Changing an antibody against a DUF4214 protein

The target is a DUF4214 domain-containing protein from Acidisoma silvae.

Target sequence: MNFNAAQKLVGALYGNILHRDADQDGFNYNVHGLTNNLVSVKEIMYEFFTSEEFFKKFVVNQTPNELSRNLLACFFGASDVVSADLLRVRDNMIKAGLPGVVTALMEDPRFFDRHGSHGVPRYEEKVQILIGA

Starting antibody Fv, numbered sequentially along each chain: VH: QVQLVQSGAEMKKPGSSVKVSCKASGGTLTGYYIDWVRQAPGQGLEWMGGIFVGLEIEKYAEKFQGRLTITADRATNTAYMELSSLRFEDTAIYYCARHEHLAAYRYPLVYWGQGTLVTVSS VL: DIVMTQSPLSLPVTPGEPASISCRSNQSLVDNNGFTFLNWYLQRPGQSPQVLIYFASKREPGVPDRFSGSGSGTDFTLKISRVEAEDVGVYYCMQHYQLPLTFGPGTKVDIK

Nothing here is measured; every structure and outcome is a computed prediction.

Step 1. Heavy Gly31 grazes target Tyr46, Glu47 and Thr50, heavy Leu55 rests on target Lys42, Glu43 and Tyr46, and heavy Leu102 on target Tyr29, Ile44 and Glu47. True or false: heavy G31N, L55F and L102I together weaken binding. Prediction: True, and the starting design remains the running best. The variant cannot be placed reliably on the target, so contacts offer no explanation.

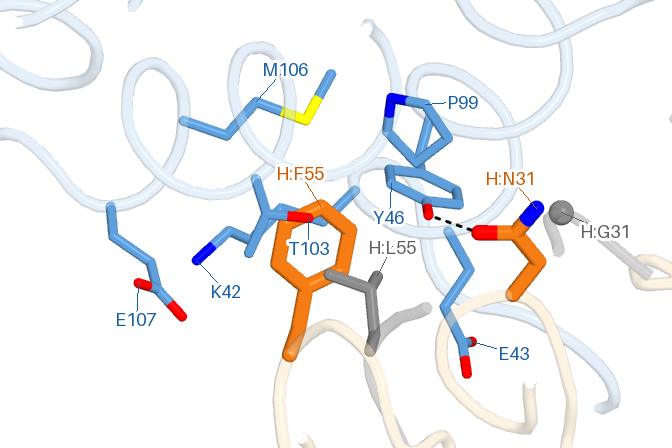
Heavy L55F and G31N near target Lys42, Glu43 and Tyr46, with old side chains gray, new ones orange and target residues blue. Here and below, any dashes link polar atoms that lie close in one sampled model; the text counts only contacts that most of the models share.

Step 2. Light Phe37 lies against target Tyr29 and His32, light Phe55 against target Asp25 and Tyr29, and light Tyr97 against target His32, which its backbone hydrogen-bonds. What happens to binding with light F37Y, F55L and Y97F? Prediction: It increases, and all three carry forward. Light Tyr37 keeps its packing and hydrogen-bonds to the backbone of target Asn28, plausibly the source of the gain. Light Leu55 retains target Tyr29, and light Phe97 holds target His32 without needing a hydroxyl.

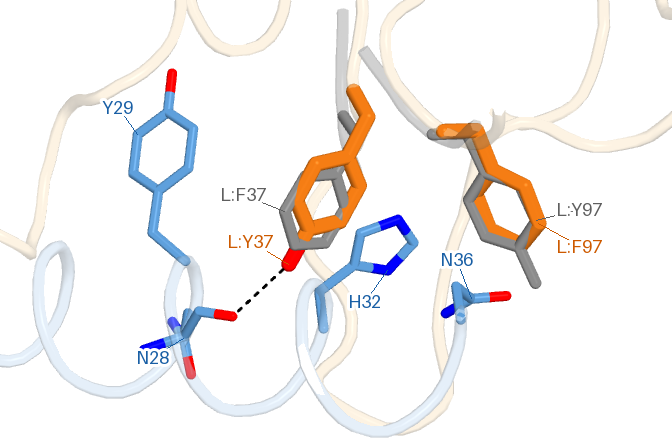
Light F37Y and Y97F beside target Asn28, Tyr29 and His32.

Step 3. Heavy Gly31 skims target Tyr46 and Glu47, heavy Tyr105 covers target Asp25 and Tyr29, and heavy Arg106 just reaches target Asn30. Is binding diminished by heavy G31A, Y105G and R106G? Prediction: No, it is about the same, and the changes are not kept. The ring's packing disappears, but the heavy Gly106 backbone hydrogen-bonds to target Tyr29 and heavy Leu102 settles against that residue, perhaps compensating.

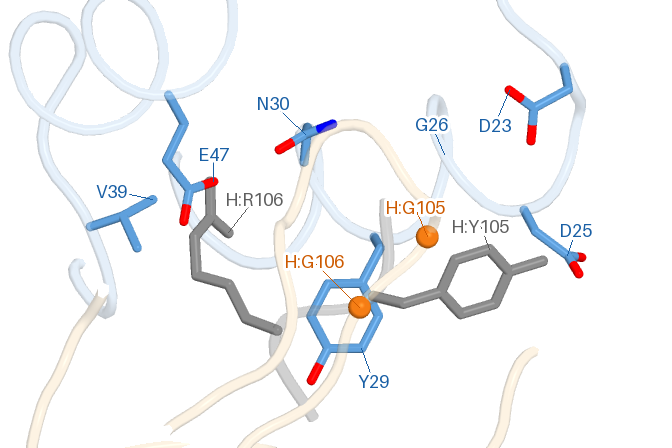
Heavy Y105G and R106G near target Asp25, Gly26, Tyr29 and Asn30.

Step 4. Heavy Gly31 still skims target Tyr46 and Glu47, light Asn33 meets target Asn28, and light Leu55 meets target Tyr29. What does heavy G31T with light N33S and L55E do to affinity? Prediction: Nothing meaningful, so the running best stands. Light Ser33 stays on target Asn28, while light Glu55 finds no lasting partner. The antibody shifts, and new contacts, including a salt bridge from heavy Lys59 to target Glu43, may offset the loss.

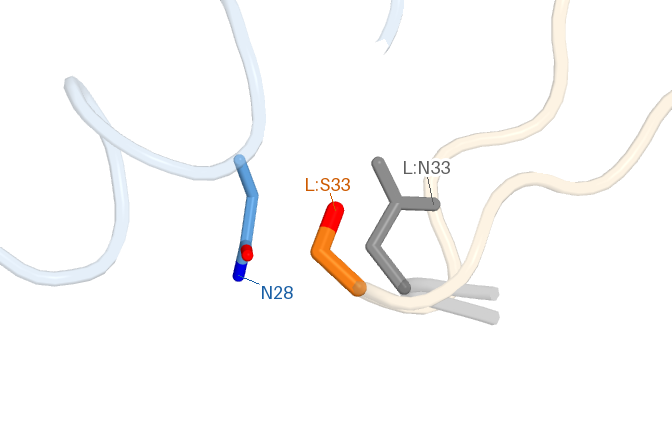
Light N33S beside target Asn28, with the old binder overlaid on the new pose.

Step 5. Heavy His101 leans on target Glu47, heavy Ala103 brushes target Asn30, Ile44 and Glu47, and heavy Tyr105 covers target Asp25 and Tyr29. Relative to the running best, is the heavy H101R, A103Y, Y105G variant tighter or looser? Prediction: Tighter, and it becomes the running best. Heavy Arg101 stays on target Glu47 and hydrogen-bonds to target Thr50, while heavy Tyr103 lies over target Asp25 and Gly26. A positive charge likely suits this acidic surface, and heavy Gly105, itself making little contact, may let the loop rearrange.

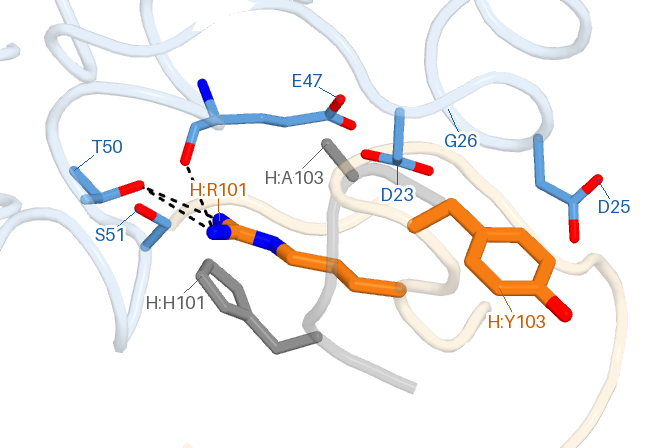
Heavy A103Y and H101R near target Asp25, Gly26, Glu47 and Thr50, with the old binder overlaid on the new pose.

Step 6. Heavy Gly105 grazes target Tyr29, Asn30 and Glu47. Heavy Arg106 now forms a salt bridge with target Glu47, a backbone hydrogen bond to target Tyr29 and a contact with target Val39. Light Tyr37 rests on target Tyr29 and His32. Should one worry about heavy G105Y and R106V with light Y37S? Prediction: Yes, binding worsens greatly, and all are discarded. Both new heavy residues only brush target Tyr29, and light Ser37 makes no stable contact. Losing a salt bridge and a ring together is the likely cost.

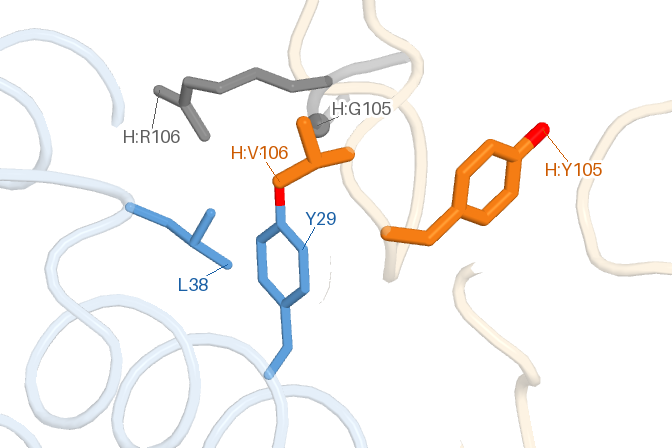
Heavy R106V and G105Y near target Tyr29 and Leu38, with the old binder overlaid on the new pose.

Step 7. Heavy Gly54 skims target Tyr46, Thr103 and Glu107, heavy Arg106 engages target Tyr29, Val39 and Glu47, and light Phe97 holds target His32. True or false: heavy G54F and R106F with light F97T weaken binding. Prediction: True, by a wide margin, so none is kept. No dependable pose emerges. Phenylalanine cannot replace the arginine's salt bridge, but blame cannot be assigned to one change.

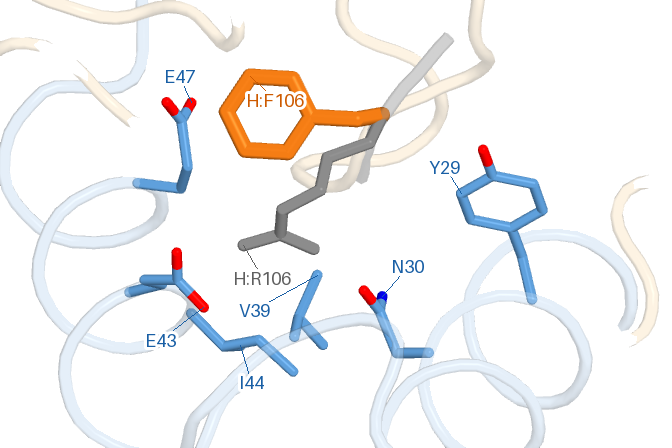
Heavy R106F near target Tyr29, Val39 and Glu47.

Step 8. Heavy Leu102 grazes target Tyr29, heavy Ala104 sits on target Phe48, and light Tyr37 on target Tyr29 and His32. What happens to binding with heavy L102M and A104G plus light Y37I? Prediction: It decreases, and the running best stays. Heavy Met102 still only grazes target Tyr29, and heavy Gly104 merely brushes target Gly26. Light Ile37 keeps target His32 but loses Tyr29, suggesting that a ring is needed to span both.

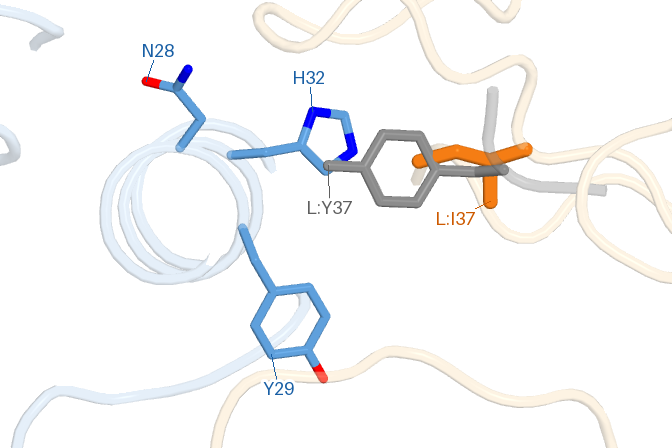
Light Y37I beside target Asn28, Tyr29 and His32.

Step 9. Heavy Phe52 lies on target Glu43 and Tyr46, heavy Arg101 engages target Glu47 and Thr50, and light Phe35 lies on target Asp25 and Tyr29. Is binding diminished by heavy F52W and R101H with light F35Y? Prediction: Yes, severely, and the changes are dropped. Without a trustworthy pose the cause is uncertain; the larger rings may crowd their sites, and histidine lacks arginine's reach.

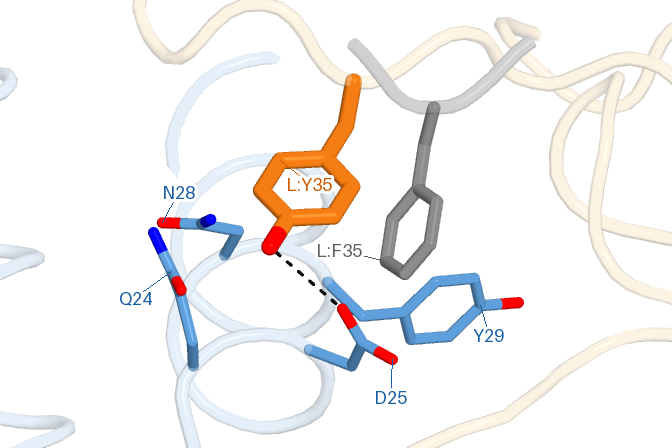
Light F35Y near target Gln24, Asp25, Asn28 and Tyr29.

Step 10. Heavy Leu55 nestles among target Lys42, Glu43, Tyr46 and Met106, heavy Tyr107 brushes target Tyr29, and light Asp31 meets target His32. What do heavy L55M and Y107D with light D31Y do to affinity? Prediction: They lower it and are not kept. Heavy Met55 gains target Thr103 but loses Glu43 and Met106. Light Tyr31 adds target Asn28 and Val31, while light Asn33 stops packing on target Asn28. Heavy Asp107 hardly makes contact, and its charge may be unwelcome near this acidic target surface.

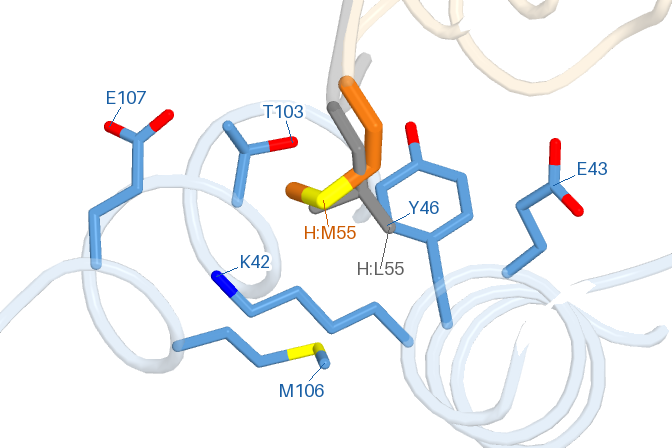
Heavy L55M among target Lys42, Glu43, Tyr46, Thr103 and Met106.

Step 11. Heavy Tyr33 presses against and hydrogen-bonds to target Glu43, heavy Leu102 grazes target Tyr29, and light His96 grazes target Tyr29, His32 and Leu38. Relative to the running best, is heavy Y33D and L102F with light H96M tighter or looser? Prediction: Far looser, so it is set aside. Heavy Phe102 and light Met96 find little to touch. Heavy Asp33 puts a negative charge near target Glu43 and Glu47, probably trading a hydrogen bond for repulsion.

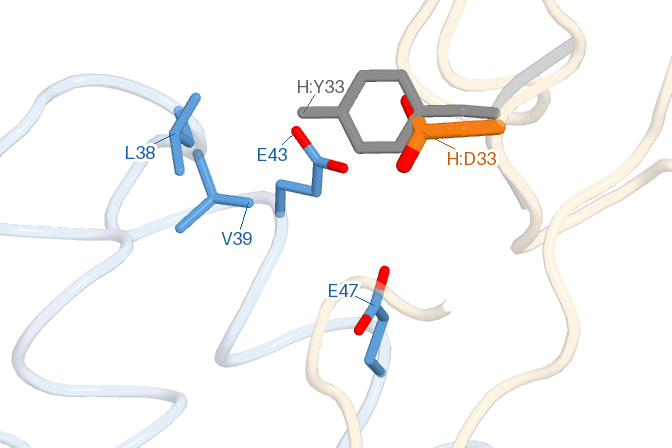
Heavy Y33D near target Glu43 and Glu47.

Step 12. Heavy Ala104 sits on target Phe48, light Asp31 meets target His32, and light Asn33 touches and hydrogen-bonds to target Asn28. Should one worry about heavy A104S with light D31S and N33L? Prediction: No, binding improves, and all three carry forward. Light Leu33 reaches target Phe3, Phe27, Asn28 and Val31, while light Ser31 takes over hydrogen bonding to target Asn28. Heavy Ser104 contacts target Asp25 and pairs backbones with target Gly26. Covering a hydrophobic patch while keeping the asparagine satisfied probably helps.

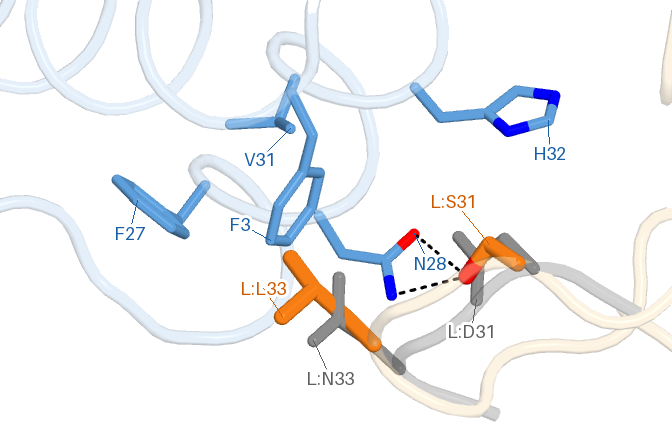
Light N33L and D31S near target Phe3, Phe27, Asn28, Val31 and His32.

Step 13. Heavy Leu55 contacts target Lys42, Glu43, Tyr46 and Met106, heavy Arg106 bonds to target Asn30 and Glu47, and light Leu55 rests on target Tyr29. True or false: heavy L55S and R106I with light L55R weaken binding. Prediction: True, and the running best is unchanged. Heavy Ser55 retains only target Lys42, and heavy Ile106 loses both polar links. Light Arg55 gains a salt bridge to target Asp25, apparently too little compensation.

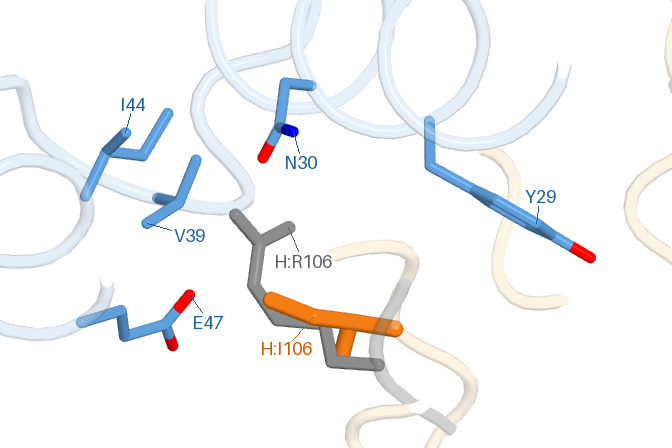
Heavy R106I near target Tyr29, Asn30 and Glu47.

Step 14. The heavy Gly54 backbone hydrogen-bonds to target Thr103, light Phe97 holds target His32, and light Gln98 skims target Leu38. What happens to binding with heavy G54F plus light F97Q and Q98M? Prediction: It decreases sharply, and none is kept. Heavy Phe54 lies on target Tyr46 and Thr103 but loses the hydrogen bond. Light Gln97 adds one to target His32, and light Met98 still only skims target Leu38. Some packing elsewhere is lost, but the contacts do not fully explain so large a drop.

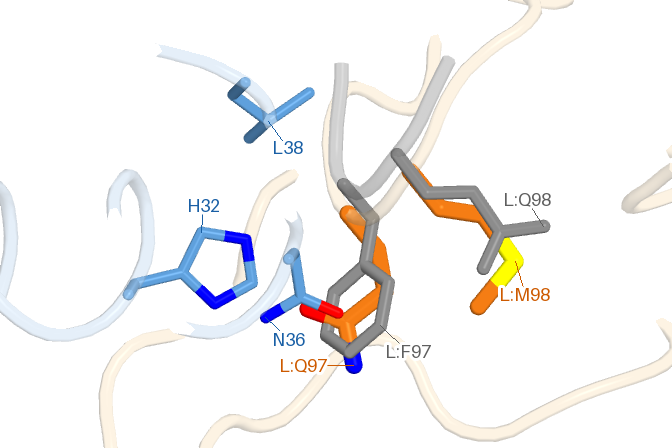
Light F97Q and Q98M near target His32, Asn36 and Leu38.

The best design overall comes from step 12 and combines the changes of steps 2, 5 and 12. It is predicted to bind far better than the start, with a confidently modelled interface.

Final sequence: VH: QVQLVQSGAEMKKPGSSVKVSCKASGGTLTGYYIDWVRQAPGQGLEWMGGIFVGLEIEKYAEKFQGRLTITADRATNTAYMELSSLRFEDTAIYYCARHERLYSGRYPLVYWGQGTLVTVSS VL: DIVMTQSPLSLPVTPGEPASISCRSNQSLVSNLGFTYLNWYLQRPGQSPQVLIYLASKREPGVPDRFSGSGSGTDFTLKISRVEAEDVGVYYCMQHFQLPLTFGPGTKVDIK

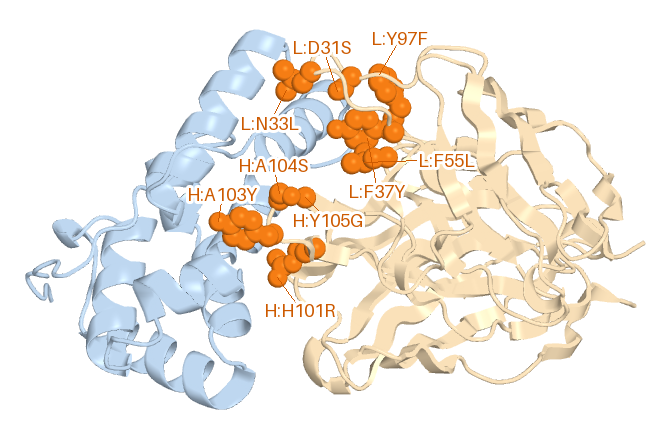
The whole final complex, with the target pale blue, the binder pale orange and side chains that differ from the start as orange spheres.

What does this target want from a binder? Every step makes several changes, so individual preferences are inferences. Along the target helix bearing Asn28, Tyr29 and His32, the predictions favor aromatic rings at light 35, 37 and 97, with a tyrosine hydroxyl at light 37. They also favor a small hydrogen-bonding residue at light 31 and leucine at light 33, covering target Phe3, Phe27 and Val31.

Around target Glu43, Tyr46 and Glu47, they favor heavy Tyr33 as a hydrogen-bond donor, heavy Phe52 and Leu55 for packing, and arginines at heavy 101 and 106. Heavy Arg106 appears dispensable in step 3, but once it pairs with target Glu47, every variant replacing it fares worse. The same loop seems suited by heavy Tyr103, Ser104 and Gly105.

The predictions argue against a negative charge facing those target glutamates, removing the ring at light 37, and added bulk at heavy 52 or 54.